The target was a TlpA family protein disulfide reductase from a Chloroflexota bacterium: MTGRGPRSTLGRAALLGLLLALAGCTLQPDVSQAVPNGRVGTAAPALSAETLEGTILTIDFHQGKSVLVFWAAWCGPCRKEQPGLNTLAARYAPRGVGFYGIDMLDHDRALARAFVQEFKVSYPSLYDPSGRVAAAYEVDAPPSFVLVDQRGIVVGRYPGEASSAQLERLINQKLAISSDAASASP

The starting design was a minibinder of 68 residues: SAEKAFRIRRPLETLEDAKREQKQRLADFRARNGGDPNSPADKALQRMIAEELRLMREYVQRHIREIL

A model of the two together, with the target as the first chain:
Amino acid sequence: MTGRGPRSTLGRAALLGLLLALAGCTLQPDVSQAVPNGRVGTAAPALSAETLEGTILTIDFHQGKSVLVFWAAWCGPCRKEQPGLNTLAARYAPRGVGFYGIDMLDHDRALARAFVQEFKVSYPSLYDPSGRVAAAYEVDAPPSFVLVDQRGIVVGRYPGEASSAQLERLINQKLAISSDAASASP
Amino acid sequence: SAEKAFRIRRPLETLEDAKREQKQRLADFRARNGGDPNSPADKALQRMIAEELRLMREYVQRHIREIL
Repeated sequence: MTGRGPRSTLGRAALLGLLLALAGCTLQPDVSQAVPNGRVGTAAPALSAETLEGTILTIDFHQGKSVLVFWAAWCGPCRKEQPGLNTLAARYAPRGVGFYGIDMLDHDRALARAFVQEFKVSYPSLYDPSGRVAAAYEVDAPPSFVLVDQRGIVVGRYPGEASSAQLERLINQKLAISSDAASASP
Repeated sequence: SAEKAFRIRRPLETLEDAKREQKQRLADFRARNGGDPNSPADKALQRMIAEELRLMREYVQRHIREIL
């Protein structure tokens, strides 16, 4: 009954050392978390890419408020929504809100340019055939909307199909100031 | 979780939408160009569509792995 006591002390020390090692790994998750961009409240990823026309466009978020529209030519809901988006873009331009398209996962640029021509899209679109921009903004699929304020901060997101009314409410709440925004009193 | 399920479902639906659109693209090409599936131009379009769908599947699979 008395021959094994000292070994339990060693076993506890080894278990404690193992727990500290595991806790160290779990308490210090791989710093890949420093990568998540595009979440509300975080800085918008830098946005510079080729347009559908072949020029390089760099979006300086500090020059105005921005609505990023993630779309694709093969996306049925994107086609349905586009006339309403044109109307909103025109309505909000004089309020300092710029619309920018991100044409994600279209590997045929001519098809994407045909979409722009068919729907008379009034704002420029960046070409994102690999989905690299969409991934940086944590966009899973088109359609999706990301709102960026003049500080370059993501202030709103809308994954999926949005009515013009839904998007207008989001823009007003997150980007544009109106007398109704007084509900956010100081 | 329901949020992960939604985030996974959306790119899978995107792949199905892309397949439908590429099928329509091929049909429209054939309507304009005589409908011979063995013509060099038709075969070139078939290869381009297959490559586009392959790249789309790879994106969707990678993206879902990153969500999980």

The site on the target consisted mostly of loops. It offered hydrophobic surface at Trp74, Leu105 and Leu111, negative charge at Asp108 and Asp140, and a stretch of loop running from Ala141 to Pro143. All structures and outcomes described here were computed, so the verdicts reflect predicted interfaces rather than measured affinities.

The first candidate changed Ile67 to Arg, near the end of the binder's second helix. The starting design could not be placed reliably on the target, so the isoleucine had no assignable contacts. The mutation was predicted to be damaging. The candidate's placement was also uncertain, leaving no contacts to explain the result, and the starting design remained the running best.

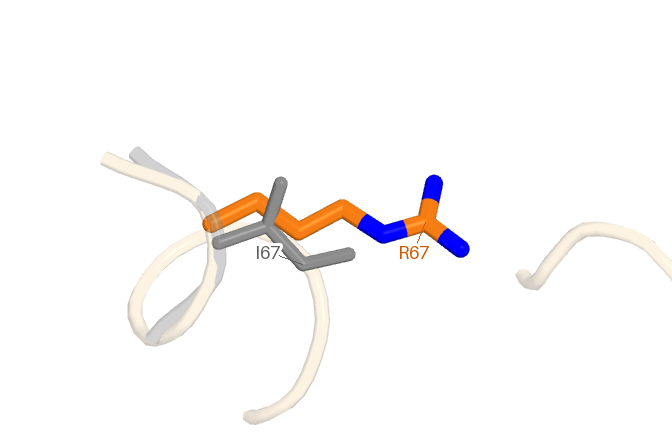
Ile67 to Arg, with the old binder laid onto the new pose, the old side chain gray and the new one orange; target residues are blue in close-ups, but none lay near enough to draw here. Throughout, dashed lines are the polar contacts of just the one model drawn; only those that persist from model to model count as bonds in the text.

The next candidate combined Glu52 to Arg with Ile67 to Arg, both in the second helix and neither with a known partner on the target. It underperformed the starting design in silico. The added positive charge brought no dependable binding mode, and the effect of reversing the charge at position 52 remained unclear.

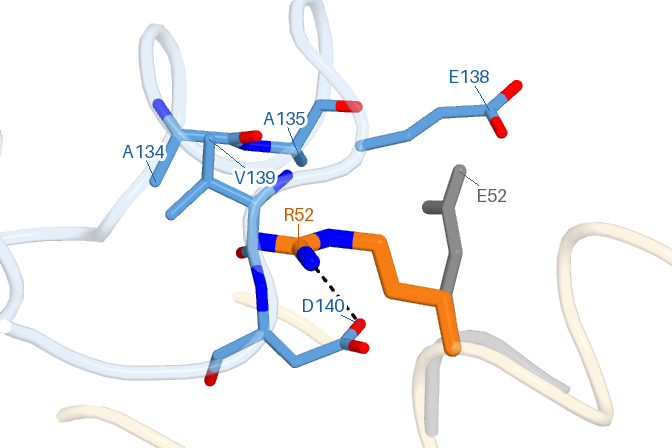
Glu52 to Arg, with the old binder laid onto the new pose, near target Glu138, Val139 and Asp140.

In the binder's first helix, Arg10 to Asn was paired with Thr14 to Ala, again with no trustworthy picture of what the original residues touched. Predicted affinity decreased. Both side chains became shorter, but the complex stayed too uncertain to suggest a structural reason.

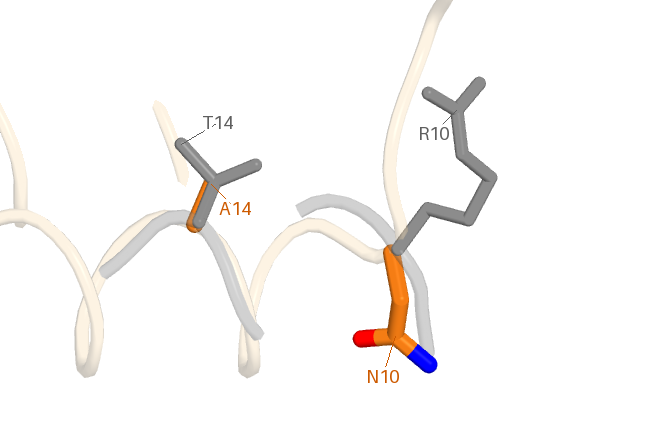
Arg10 to Asn and Thr14 to Ala, with the old binder laid onto the new pose and no target residue close enough to draw.

Another candidate built on the starting design changed Glu21 to Phe in the first helix and His63 to Lys in the second, where the original contacts were likewise unknown. The modelled interface improved greatly, and this became the running best. The binder now had a defined position, with Phe21 resting against target Trp74 and Leu111, and Lys63 forming a salt bridge with target Asp140. An aromatic ring probably suited that hydrophobic patch better than a carboxylate, which is costly to remove from water, while lysine carries a positive charge more reliably than histidine. Since the mutations came together, neither could take sole credit.

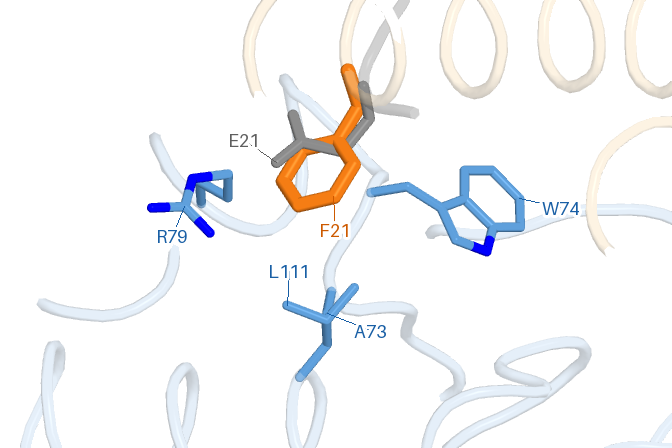
Glu21 to Phe, with target Ala73, Trp74, Arg79 and Leu111.

On this background, Thr14 to Lys replaced a small first-helix residue that lay against target Trp74. The result was a far poorer predicted binder, which no longer had a credible placement. A long, charged side chain was probably hard to accommodate where the compact threonine had met the indole ring.

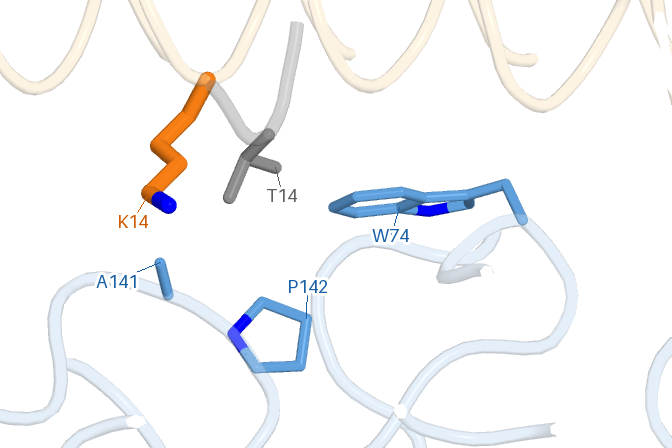
Thr14 to Lys, with target Trp74, Ala141 and Pro142.

Met56 to Trp altered a second-helix residue that nestled against target Trp74 and Leu105. The modelled interface deteriorated, so methionine stayed. The tryptophan touched the same target residues, and the contacts alone did not explain the loss. Flexible methionine may have followed the surface more closely than a large, rigid ring system could.

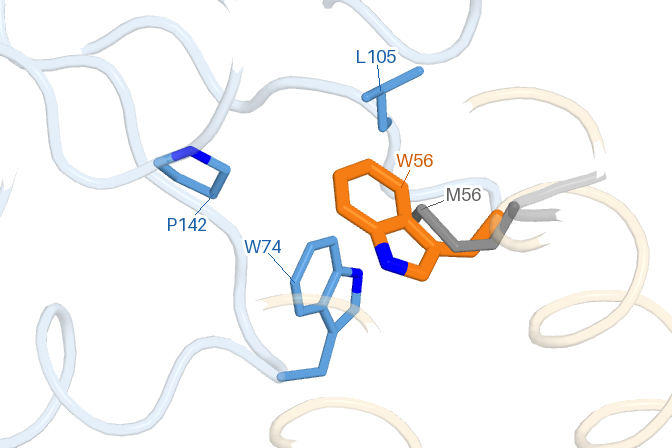
Met56 to Trp, with target Trp74, Leu105 and Pro142.

Arg10 to Leu and Asp17 to Leu came together in the first helix. In the running best, Arg10 hydrogen-bonded to the target backbone at Ala141, Pro142 and Pro143, and also to Ser144, while lying against Ala141 and Pro159. Binder Asp17 touched target Trp74. The pair was predicted to be severely damaging, and the binding mode became uncertain. A leucine side chain cannot make arginine's hydrogen bonds, which offered a likely reason, although the change at position 17 may have contributed.

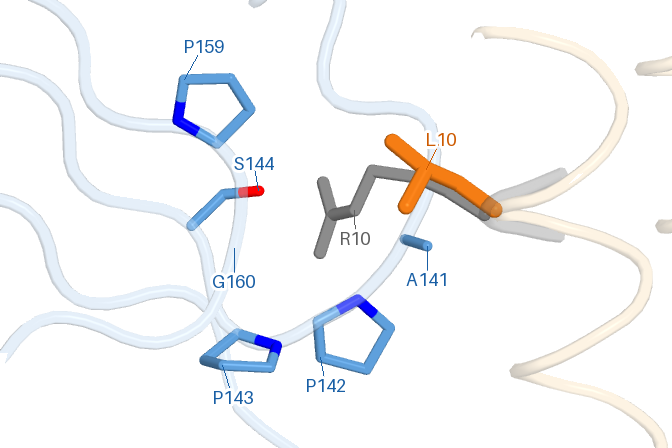
Arg10 to Leu, with the variant laid onto the earlier pose, beside target Ala141 to Ser144, Pro159 and Gly160.

The following candidate carried Arg7 to Ile and Glu52 to Asp. Arg7, in the first helix, formed a salt bridge with target Asp140, whereas Glu52 sat near the like charge of target Asp108. Predicted affinity decreased sharply, and no reliable complex emerged. Isoleucine could not keep the salt bridge and aspartate retained the negative charge, so the pair plausibly removed an attraction without relieving a repulsion.

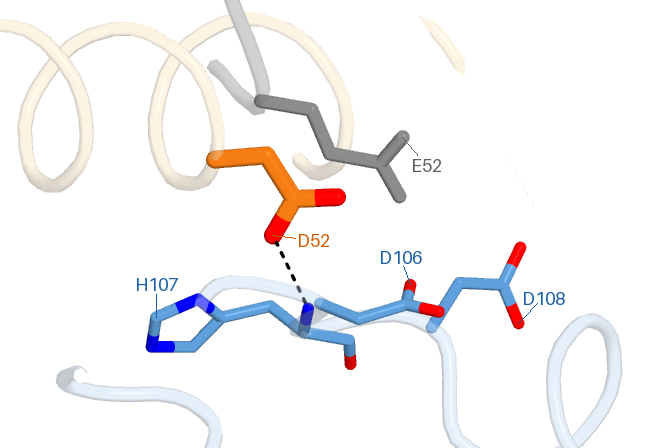
Glu52 to Asp, with target Asp106, His107 and Asp108.

Arg10 to Glu was then combined with Ala18 to Val. These altered the arginine bonded to the target's Ala141 to Pro143 loop and a first-helix alanine in contact with target Trp74. The candidate underperformed badly in silico and could not be positioned with confidence. Glutamate cannot stand in for arginine as a hydrogen-bond donor, and branched valine may have crowded the tryptophan. Either could have caused the decline.

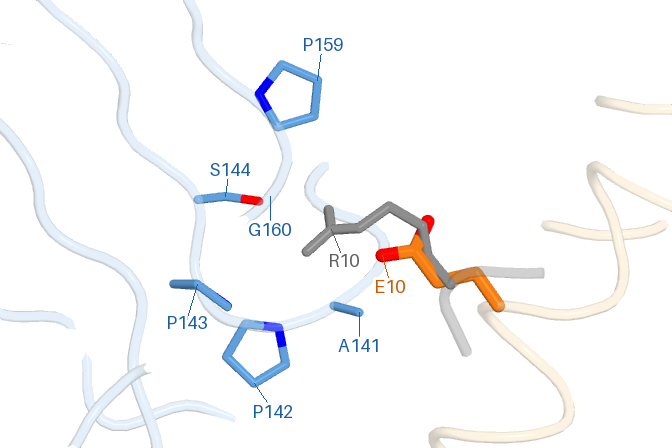
Arg10 to Glu, with target Ala141 to Ser144, Pro159 and Gly160.

Next came Glu3 to Phe with Glu52 to Tyr. Glu3, at the start of the first helix, touched target Pro36, and Glu52 still lay near target Asp108. The modelled interface deteriorated greatly, leaving no dependable view of the new side chains. Their bulk may have fitted poorly, but the contacts did not settle the cause.

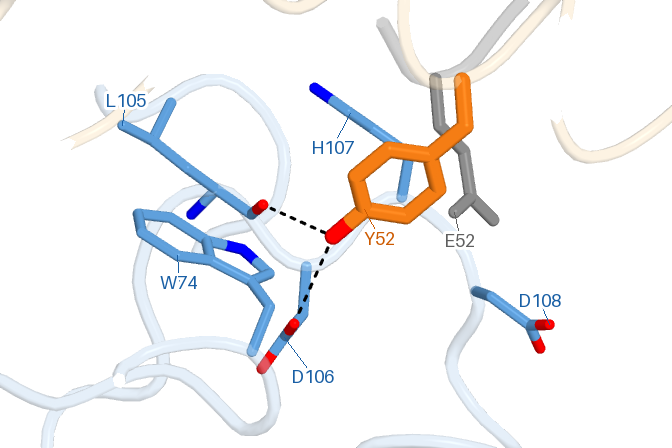
Glu52 to Tyr, with target Trp74, Leu105, Asp106, His107 and Asp108.

Phe21 to Tyr was paired with Met48 to Lys. The phenylalanine lay on target Trp74 and Leu111, while the methionine, in the second helix, only grazed target Asp108. This candidate was a better predicted binder, and both mutations were carried forward. Tyr21 preserved the ring's contacts, and Lys48 settled against Asp108 in a salt bridge. The new charge pair was the more evident explanation, though a contribution from the tyrosine hydroxyl could not be excluded.

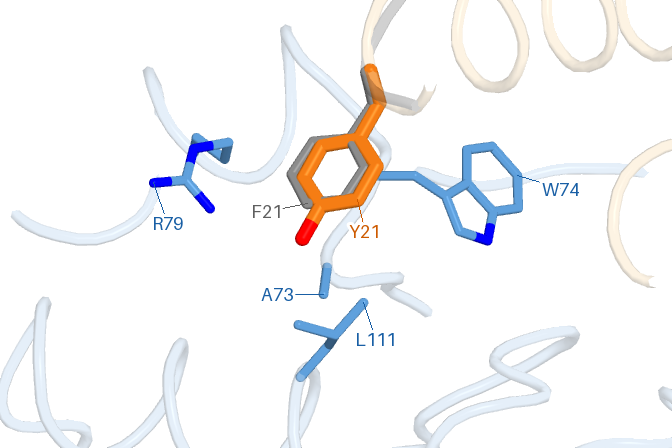
Phe21 to Tyr, with target Ala73, Trp74, Arg79 and Leu111.

Pro11 to Leu changed a first-helix residue that made only glancing contact with target Asp140 and Ala141. The mutation was predicted to be advantageous and joined the running best. Leu11 packed against Asp140, and binder Thr14 gained a contact with Ala141. Proline lacks the amide hydrogen needed for regular helical bonding, so leucine may have steadied the helix as well as reaching farther toward the target.

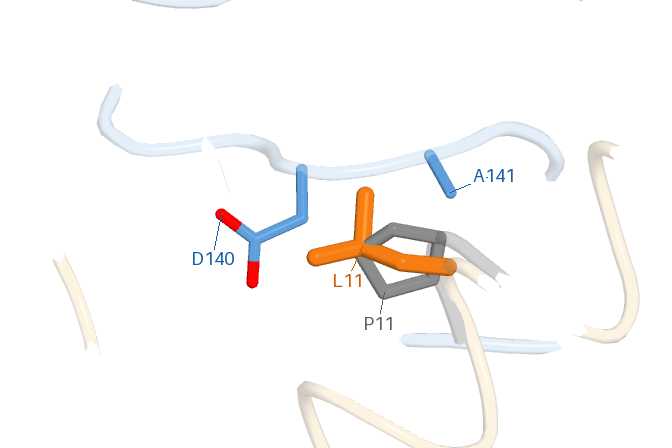
Pro11 to Leu, with target Asp140 and Ala141.

Glu52 to Gln, made alone, neutralized the binder's negative charge near target Asp108 with little change in size. It was predicted to be tolerated, with no clear gain, and the running best kept glutamate. Gln52 only brushed target His107 and Asp108. Elsewhere, binder Met56 gained contact with His107, while binder Lys48 lost its packing against Asp108. Either the repulsion was mild, or these adjustments offset its removal.

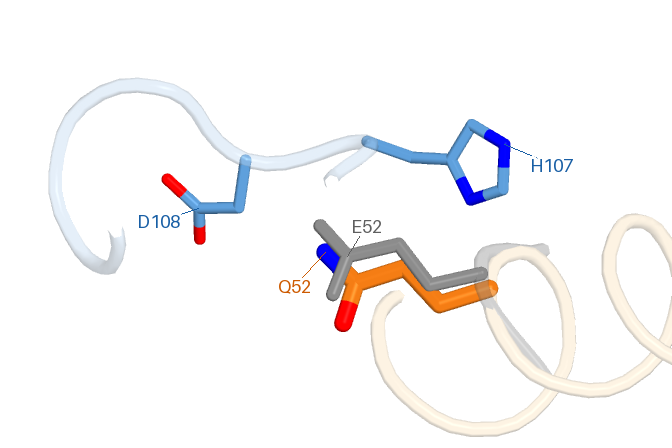
Glu52 to Gln, with target His107 and Asp108.

Arg7 to Gln and Tyr21 to Leu together altered a salt-bridge partner of target Asp140 and the ring lying on target Trp74 and Leu111. Predicted affinity decreased steeply. The binder shifted, with Gln7 scarcely reaching Asp140 and Leu21 touching Trp74 but not Leu111. Binder Thr14 also lost its contact with target Ala141. The missing charge, the shorter reach at position 21, or both probably accounted for the loss.

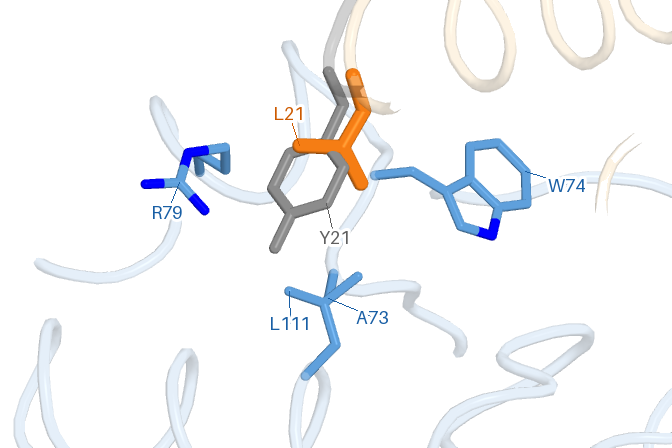
Tyr21 to Leu, with target Ala73, Trp74, Arg79 and Leu111.

Another candidate combined Tyr21 to Glu with Lys48 to Glu, at the positions contacting the target's Trp74 and Leu111 patch and its Asp108, respectively. It was a much poorer predicted binder. In a shifted complex, Glu21 retained only the Trp74 contact, and Glu48 faced Asp108 with a like charge. Binder Glu52 left the vicinity of Asp108 and hydrogen-bonded to target His107. That bond apparently could not compensate for reduced hydrophobic packing together with an attraction turned into a repulsion.

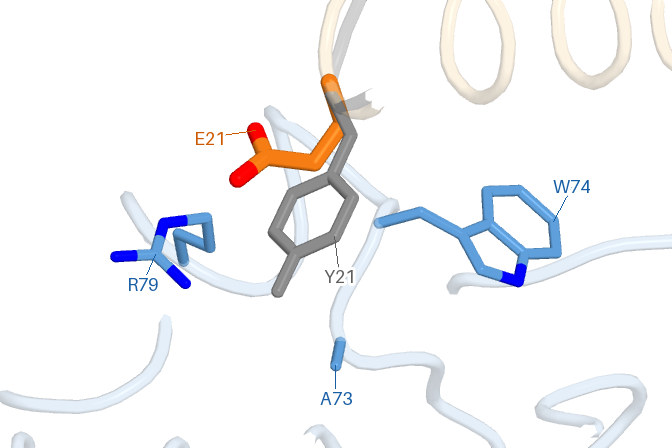
Tyr21 to Glu, with the old binder laid onto the new pose, beside target Ala73, Trp74 and Arg79.

Tyr21 to Trp was paired with Tyr59 to Phe. Tyr21 rested on target Trp74 and Leu111, while Tyr59, in the second helix, lay against target Leu105 and hydrogen-bonded to the backbone of target Asp140. The candidate underperformed the running best in silico. Both new rings kept their hydrophobic partners, but Phe59 lacked the hydrogen bond. The binder also moved, bringing its Arg7 against target Pro36 and its Glu52 against target His107. The lost hydroxyl may have mattered, as may the larger ring at position 21.

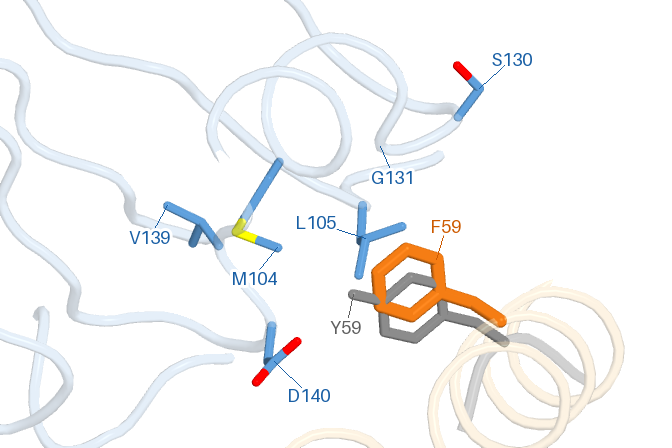
Tyr59 to Phe, with target Met104, Leu105, Val139 and Asp140.

The best design overall carried Pro11 to Leu, Glu21 to Tyr, Met48 to Lys and His63 to Lys. It far outperformed the starting design in silico and had a confidently modelled interface.

Its sequence was: SAEKAFRIRRLLETLEDAKRYQKQRLADFRARNGGDPNSPADKALQRKIAEELRLMREYVQRKIREIL

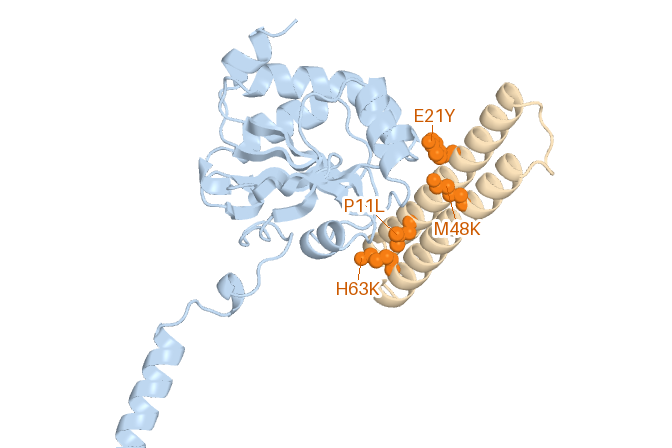
The final complex, with the target pale blue, the binder pale orange and the side chains that differ from the start as orange spheres.

Against this target, the predictions favored a binder that covered the hydrophobic surface and met the nearby aspartates with positive charge. At binder position 21, that meant tyrosine or phenylalanine spanning target Trp74 and Leu111. Compact Thr14 and Ala18 and flexible Met56 on the binder also lined Trp74, and leucine was preferred to proline at position 11. Binder Arg7 and Lys63 paired with target Asp140, and binder Arg25 and Lys48 with target Asp108, while the binder's Arg10 and Tyr59 supplied hydrogen bonds to the target backbone.

At the interface, single mutations argued against lysine at position 14 and tryptophan at position 56, and showed no clear benefit from glutamine at position 52. With less certainty, because the mutations came in pairs, the predictions also disfavored replacing Arg7 or Arg10, giving up the ring at position 21, placing an acid at position 48, and removing the hydroxyl of Tyr59.